# Mutating a minibinder against an ATP synthase delta/epsilon domain

A phenylalanine on a target strand sat at the centre of this site, flanked by small polar residues and several glutamates. The target was a Bacteroidales protein containing the ATP synthase F1 delta/epsilon subunit N-terminal domain.

Target: MGTKNIILNLSSPEKALSGVEVQRVTLPGENGRFTVLYGHAPIISTLAEGDILYTAADGKETVQHIKSGFVEVRDNIVSVSAEMQ

Starting 94-residue minibinder: SLRAYIRTFLRQVRMLDRIEKIAEKFAEKKSEQGLRIYRRTRKTLMRQTYRQAEKIAKAGMPNAKKYLKELREAAKKGDSRRFKRIAKIIEKLL

The predicted pose of the binder on its target:
């Protein structure tokens, strides 16, 4: 076991990911990019235009561009609502 | 400090407006997951914003105290329209 994963929920008006296990998520916060790992403190932030990067449980990285959005991190769950276009 | 509490409060009120605008697009597309995320995030953010208003009142703006009960009640009910209306009244006192 060893690897501790977090849960990513990523939603936009057009599509949604729900319950995806990831090792990490990097987000384009208003004050700079920040990365969420297991055990991250709770936060709410608005997101600037930029890329969301997430690393799946198997280590594969996905890039999703967003125009704007917001995120809540709580209890090892990352919930993003974003405009992709 | 009082100045820092005010800055955080104002930023949080602006954030409430921004997340609502994003949620309006989810409502247009009937995106249930996005709306669930919005409603939960909104409730947490309102609670945090109430706590800043409480700090402001205690730190030197007693005029804000008379709005705290109503602000707290709106936050508990998830009534973001009423919450923002009261928060903007407090903002004008600052």

All structures and outcomes here were computed, not measured. The binder's first two helices lay over that phenylalanine, F70, and each round was compared with the baseline, the best design up to then.

## Round 1: K25->E + K29->L

Binder K25 formed a salt bridge with target E83, and K29 rested on target P13. The variant was predicted to bind far more weakly and was dropped. It had no reliable pose, though repulsion between E25 and E83 is a plausible cause.

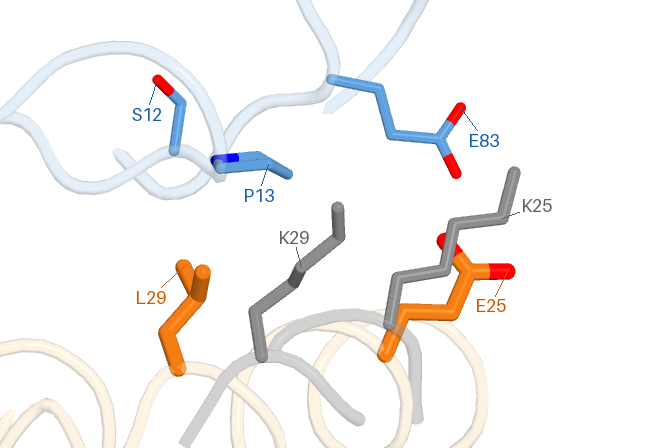
K25->E + K29->L near target S12, P13 and E83, with old side chains gray, new ones orange and target residues blue. These views use one predicted model apiece and draw its polar contacts as dashes; some don't hold up in repeat predictions, and the text doesn't count them.

## Round 2: R18->F + I19->V + F26->N

R18 paired with target E30 and hydrogen-bonded to T46. I19 touched target F70, while F26 covered target S11, S12, P13 and S81. Predicted binding was much worse, so the baseline stayed. The pose shifted, F18 could not pair with E30, and N26 reached only P13 and S81. Losing both charge and aromatic coverage probably hurt.

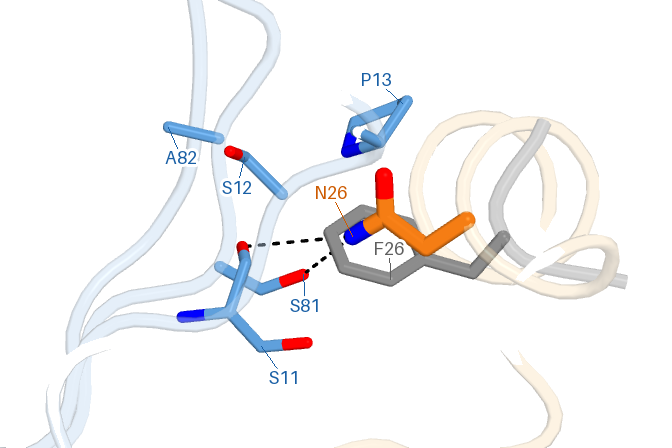
F26->N near target S11, S12, P13 and S81.

## Round 3: R18->K + K25->Y

Both old residues made salt bridges, R18 to target E30 and K25 to target E83. This pair was predicted to bind more tightly and became the baseline. K18 kept its bridge, while Y25 spread over target P13, E14 and E83 and hydrogen-bonded to E14. The broader contact may have outweighed the lost charge pair.

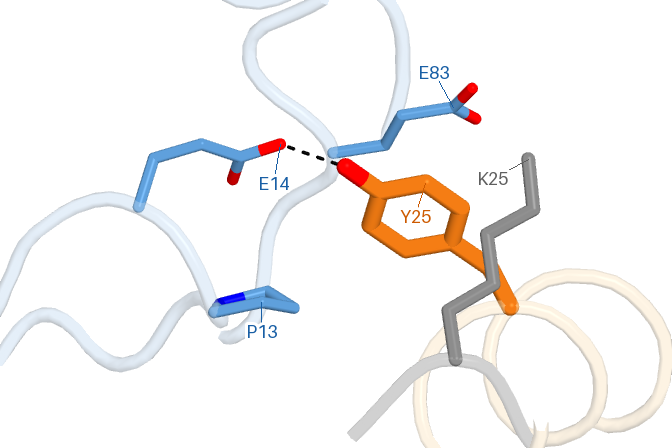
K25->Y near target P13, E14 and E83.

## Round 4: I37->Y + L45->V

I37 grazed target S11, F70 and S81, and L45 brushed target I44. The result, predicted to bind far worse, was discarded. Y37 lay against target N9 and S11, and V45 against I44, but binder M15 lost target S45 and T46. The bulky ring may have disturbed helix seating.

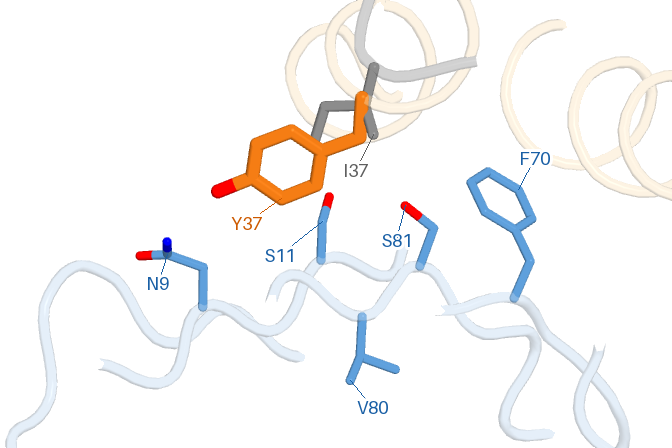
I37->Y near target N9, S11, F70 and S81.

## Round 5: I22->F + K29->A + T44->D

I22 sat on target G69 and F70, K29 on target P13, and T44 on target I44. Binding was predicted to tighten, and all three were kept. F22 additionally reached target A82, A29 still touched P13, and D44 bridged to target R74 despite lying near acidic E72. Binder K21 also engaged target S68 and E83. Glycine leaves room for a ring, which may have favored F22, but its effect was not isolated.

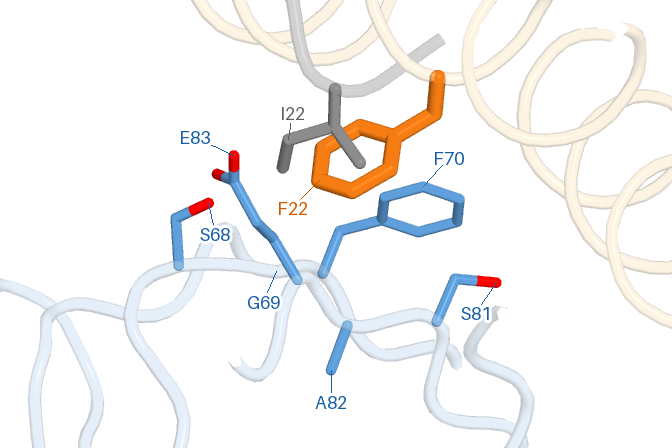
I22->F near target G69, F70 and A82.

## Round 6: S31->E + I56->L + I86->L

Loop residue S31, I56 in helix 2 and I86 in helix 4 had no stable target contacts. The variant was predicted to bind better and took over as baseline. E31 only skimmed target S11, S12 and A16, and neither leucine made a lasting contact, so the interface does not explain the gain.

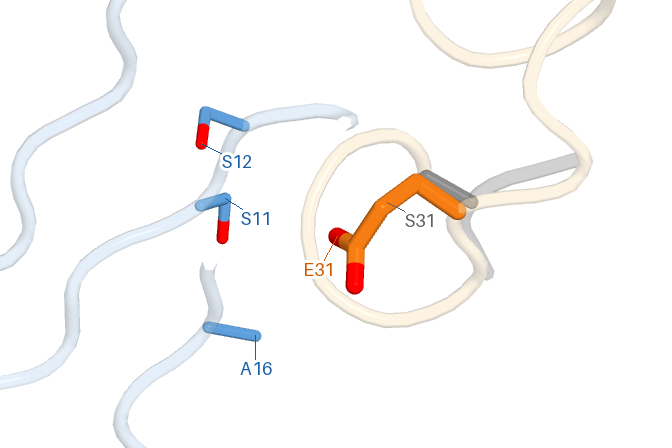
S31->E near target S11, S12 and A16.

## Round 7: F22->Y + E31->R + R40->T

F22 covered target G69, F70 and A82, E31 skimmed the target around S12, and R40 lay near like-charged target R74. Much weaker binding was predicted, leaving the baseline unchanged. Y22 hydrogen-bonded to target S68 and the G69 backbone, and R31 to the P13 backbone. However, Y22 left A82 and binder K21 lost S68, so the hydroxyl may have displaced useful contacts.

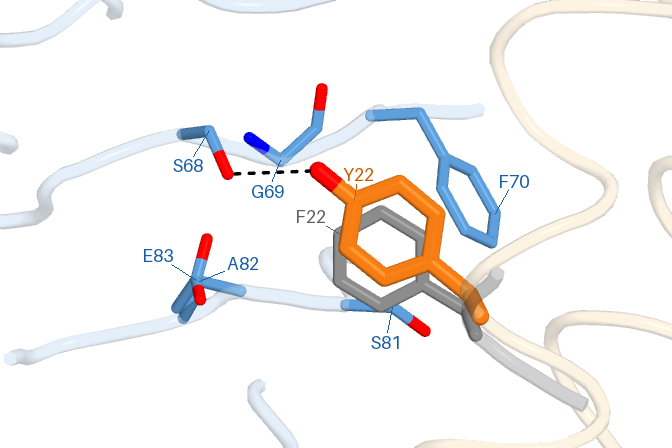
F22->Y near target S68, G69, F70 and A82.

## Round 8: M15->H + K18->L + R40->Y

M15 lay on target S45 and T46, K18 paired with target E30, and R40 neighbored target R74. This set was predicted to bind far worse and was rejected. No dependable pose emerged, though leucine's inability to pair with E30 may have contributed.

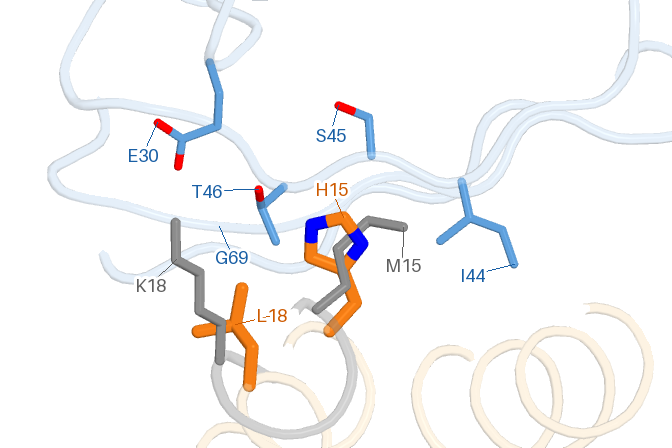
M15->H + K18->L, overlaid on the baseline pose near target E30, S45 and T46.

## Round 9: K18->H + Q48->M

K18 contacted target E30 and T46, while Q48 scarcely reached target I44. The baseline held, as predicted binding was far weaker. H18 touched T46 and hydrogen-bonded to the target G69 backbone, but the salt bridge vanished and binder Y38 left F70. M48 remained marginal, suggesting that the short, mostly neutral histidine was the problem.

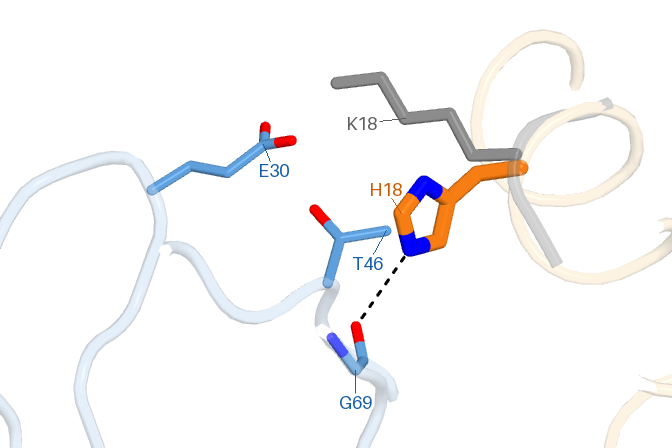
K18->H near target E30, T46 and G69.

## Round 10: K18->E + F22->W + R40->K

K18 bridged to target E30, F22 lay over target G69, F70 and A82, and R40 sat near target R74. The combination was predicted to bind much worse and was dropped. Its placement was uncertain, but E18 could repel E30, and tryptophan may have been too large.

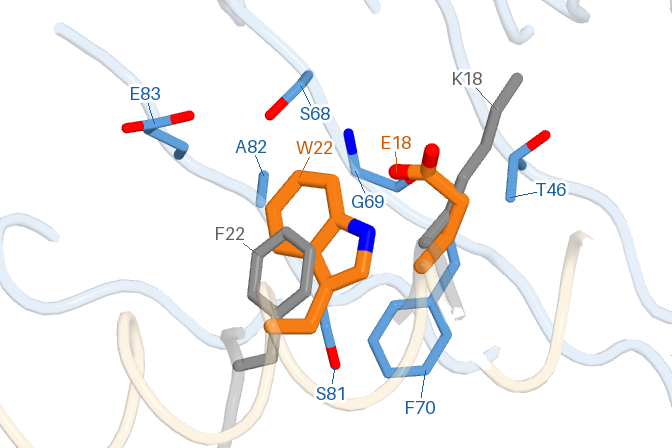
F22->W + K18->E, overlaid on the baseline pose near target T46, G69 and F70.

## Round 11: F22->Y + I37->H + L45->M

F22 rested on the target's F70 patch, I37 touched target S79, and L45 grazed target I44. Predicted binding weakened sharply, and none was retained. The binder docked differently, with Y22 on target I44, H37 along target I43 to S45, and M45 on F70. The original fit was apparently no longer favored.

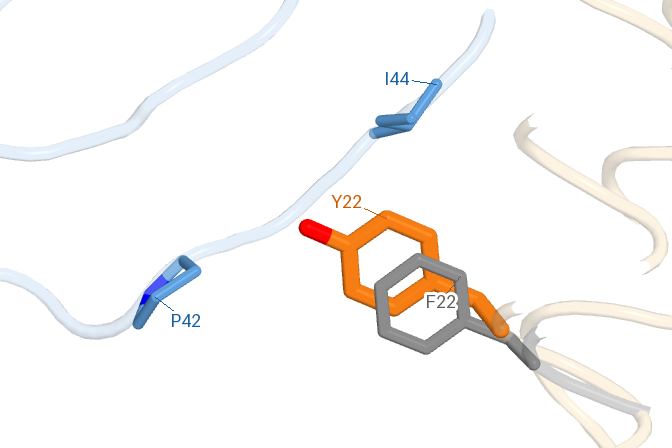
F22->Y near target P42 and I44, with the old binder overlaid on the new pose.

## Round 12: A29->G + I37->Y + Y38->S

A29, I37 and Y38 touched target P13, S79 and F70, respectively. Their replacement was predicted to bind far more weakly and was not kept. The pose was unresolved, but serine would likely uncover F70, and glycine could loosen helix 1.

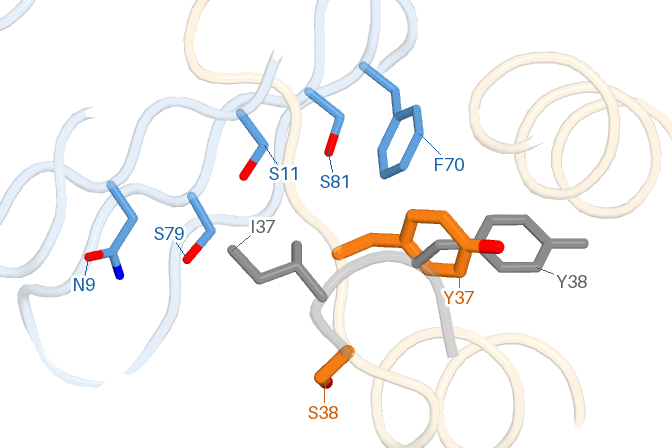
I37->Y + Y38->S, overlaid on the baseline pose near target S11, F70 and S79.

## Round 13: E31->Q + D44->P + Q48->L

D44 lay against target E72, while E31 and Q48 brushed target S12 and I44, respectively. The prediction was for much worse binding, so the baseline remained. Q31 hydrogen-bonded to the target S12 and K15 backbones, but binder K18 lost E30 and T46. Proline may have distorted helix 2 and shifted the interface.

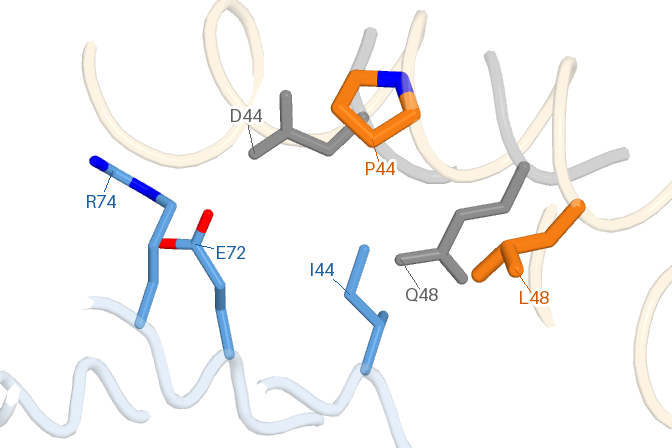
D44->P + Q48->L near target I44, E72 and R74.

## Round 14: F22->S + I37->V + D44->E

F22 covered target G69, F70 and A82, I37 met target S79, and D44 adjoined target E72. This variant was set aside, being predicted to bind far more weakly. It yielded no trustworthy pose, although shrinking F22 to serine would probably leave a gap.

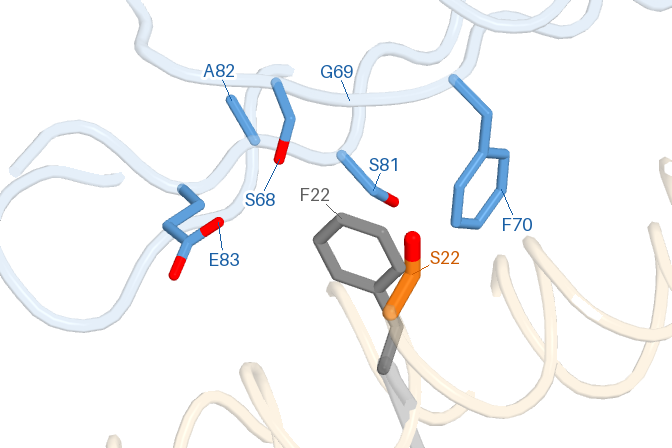
F22->S, overlaid on the baseline pose near target G69, F70 and A82.

## Round 15: A29->G + Q33->L

A29 touched target P13. Q33 hydrogen-bonded to target S11 and S18 and the backbones of L10 and L17. The pair was predicted to bind much worse and was discarded. G29 lost P13, and L33 lay on target N9, S11 and S18 without hydrogen bonding, probably a poor trade on this polar edge.

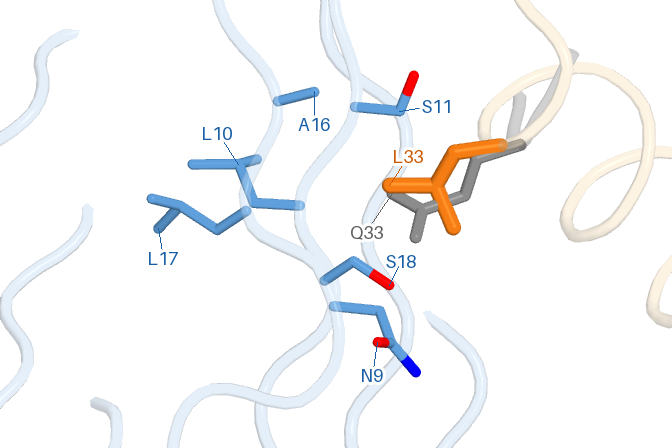
Q33->L near target L10, S11, L17 and S18.

## Round 16: I19->L + Q33->R + I37->V

I19 contacted target F70, Q33 hydrogen-bonded around target S11, and I37 touched target S79. Far weaker binding was predicted, and the baseline stood. No convincing pose formed, but arginine may have been unable to reproduce glutamine's mix of donating and accepting bonds.

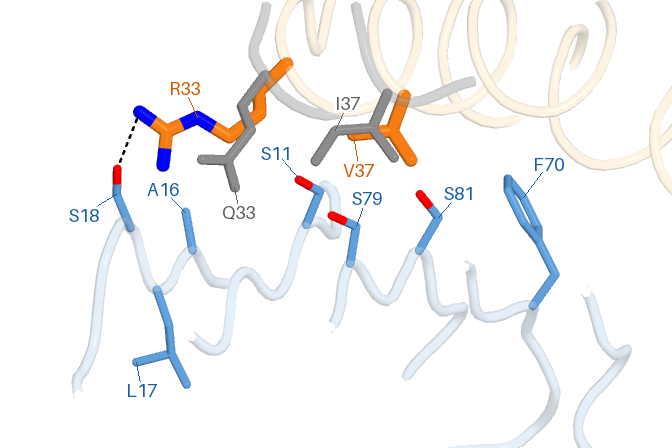
Q33->R + I37->V, overlaid on the baseline pose near target S11, L17 and S79.

## What the target wants from a binder

The best design came from round 6. It carried R18->K + I22->F + K25->Y + K29->A + S31->E + T44->D + I56->L + I86->L and was predicted, with a confidently modelled interface, to bind far more tightly than the start.

Final sequence: SLRAYIRTFLRQVRMLDKIEKFAEYFAEAKEEQGLRIYRRTRKDLMRQTYRQAEKLAKAGMPNAKKYLKELREAAKKGDSRRFKRLAKIIEKLL

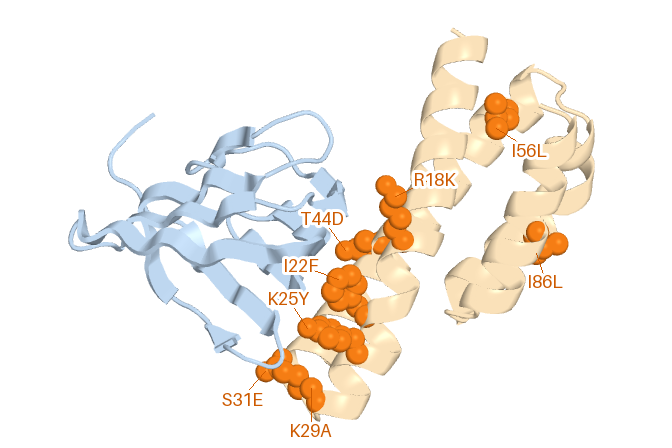
The final complex, with the target pale blue, the binder pale orange and mutated side chains as orange spheres.

Because mutations came in groups, individual preferences remain inferences. The predictions favored enclosing target F70 with binder I19, F22, Y38 and T41, and covering the target's S11 to P13 stretch with aromatic Y25 and F26. Binder M15 and I37 supplied flexible or medium-sized hydrophobic packing beside this core.

Around it, they favored a positive residue at binder position 18 for target E30, lysine at 21 for target S68 and E83, and glutamine at 33 for the polar edge. Binder D44 was tolerated beside target E72, though its bridge to R74 did not persist.

The predictions argued against acids facing target E30 or E83, rings at binder position 37, and tyrosine, tryptophan or serine at 22. Glycine at 29 and proline at 44 also looked best avoided.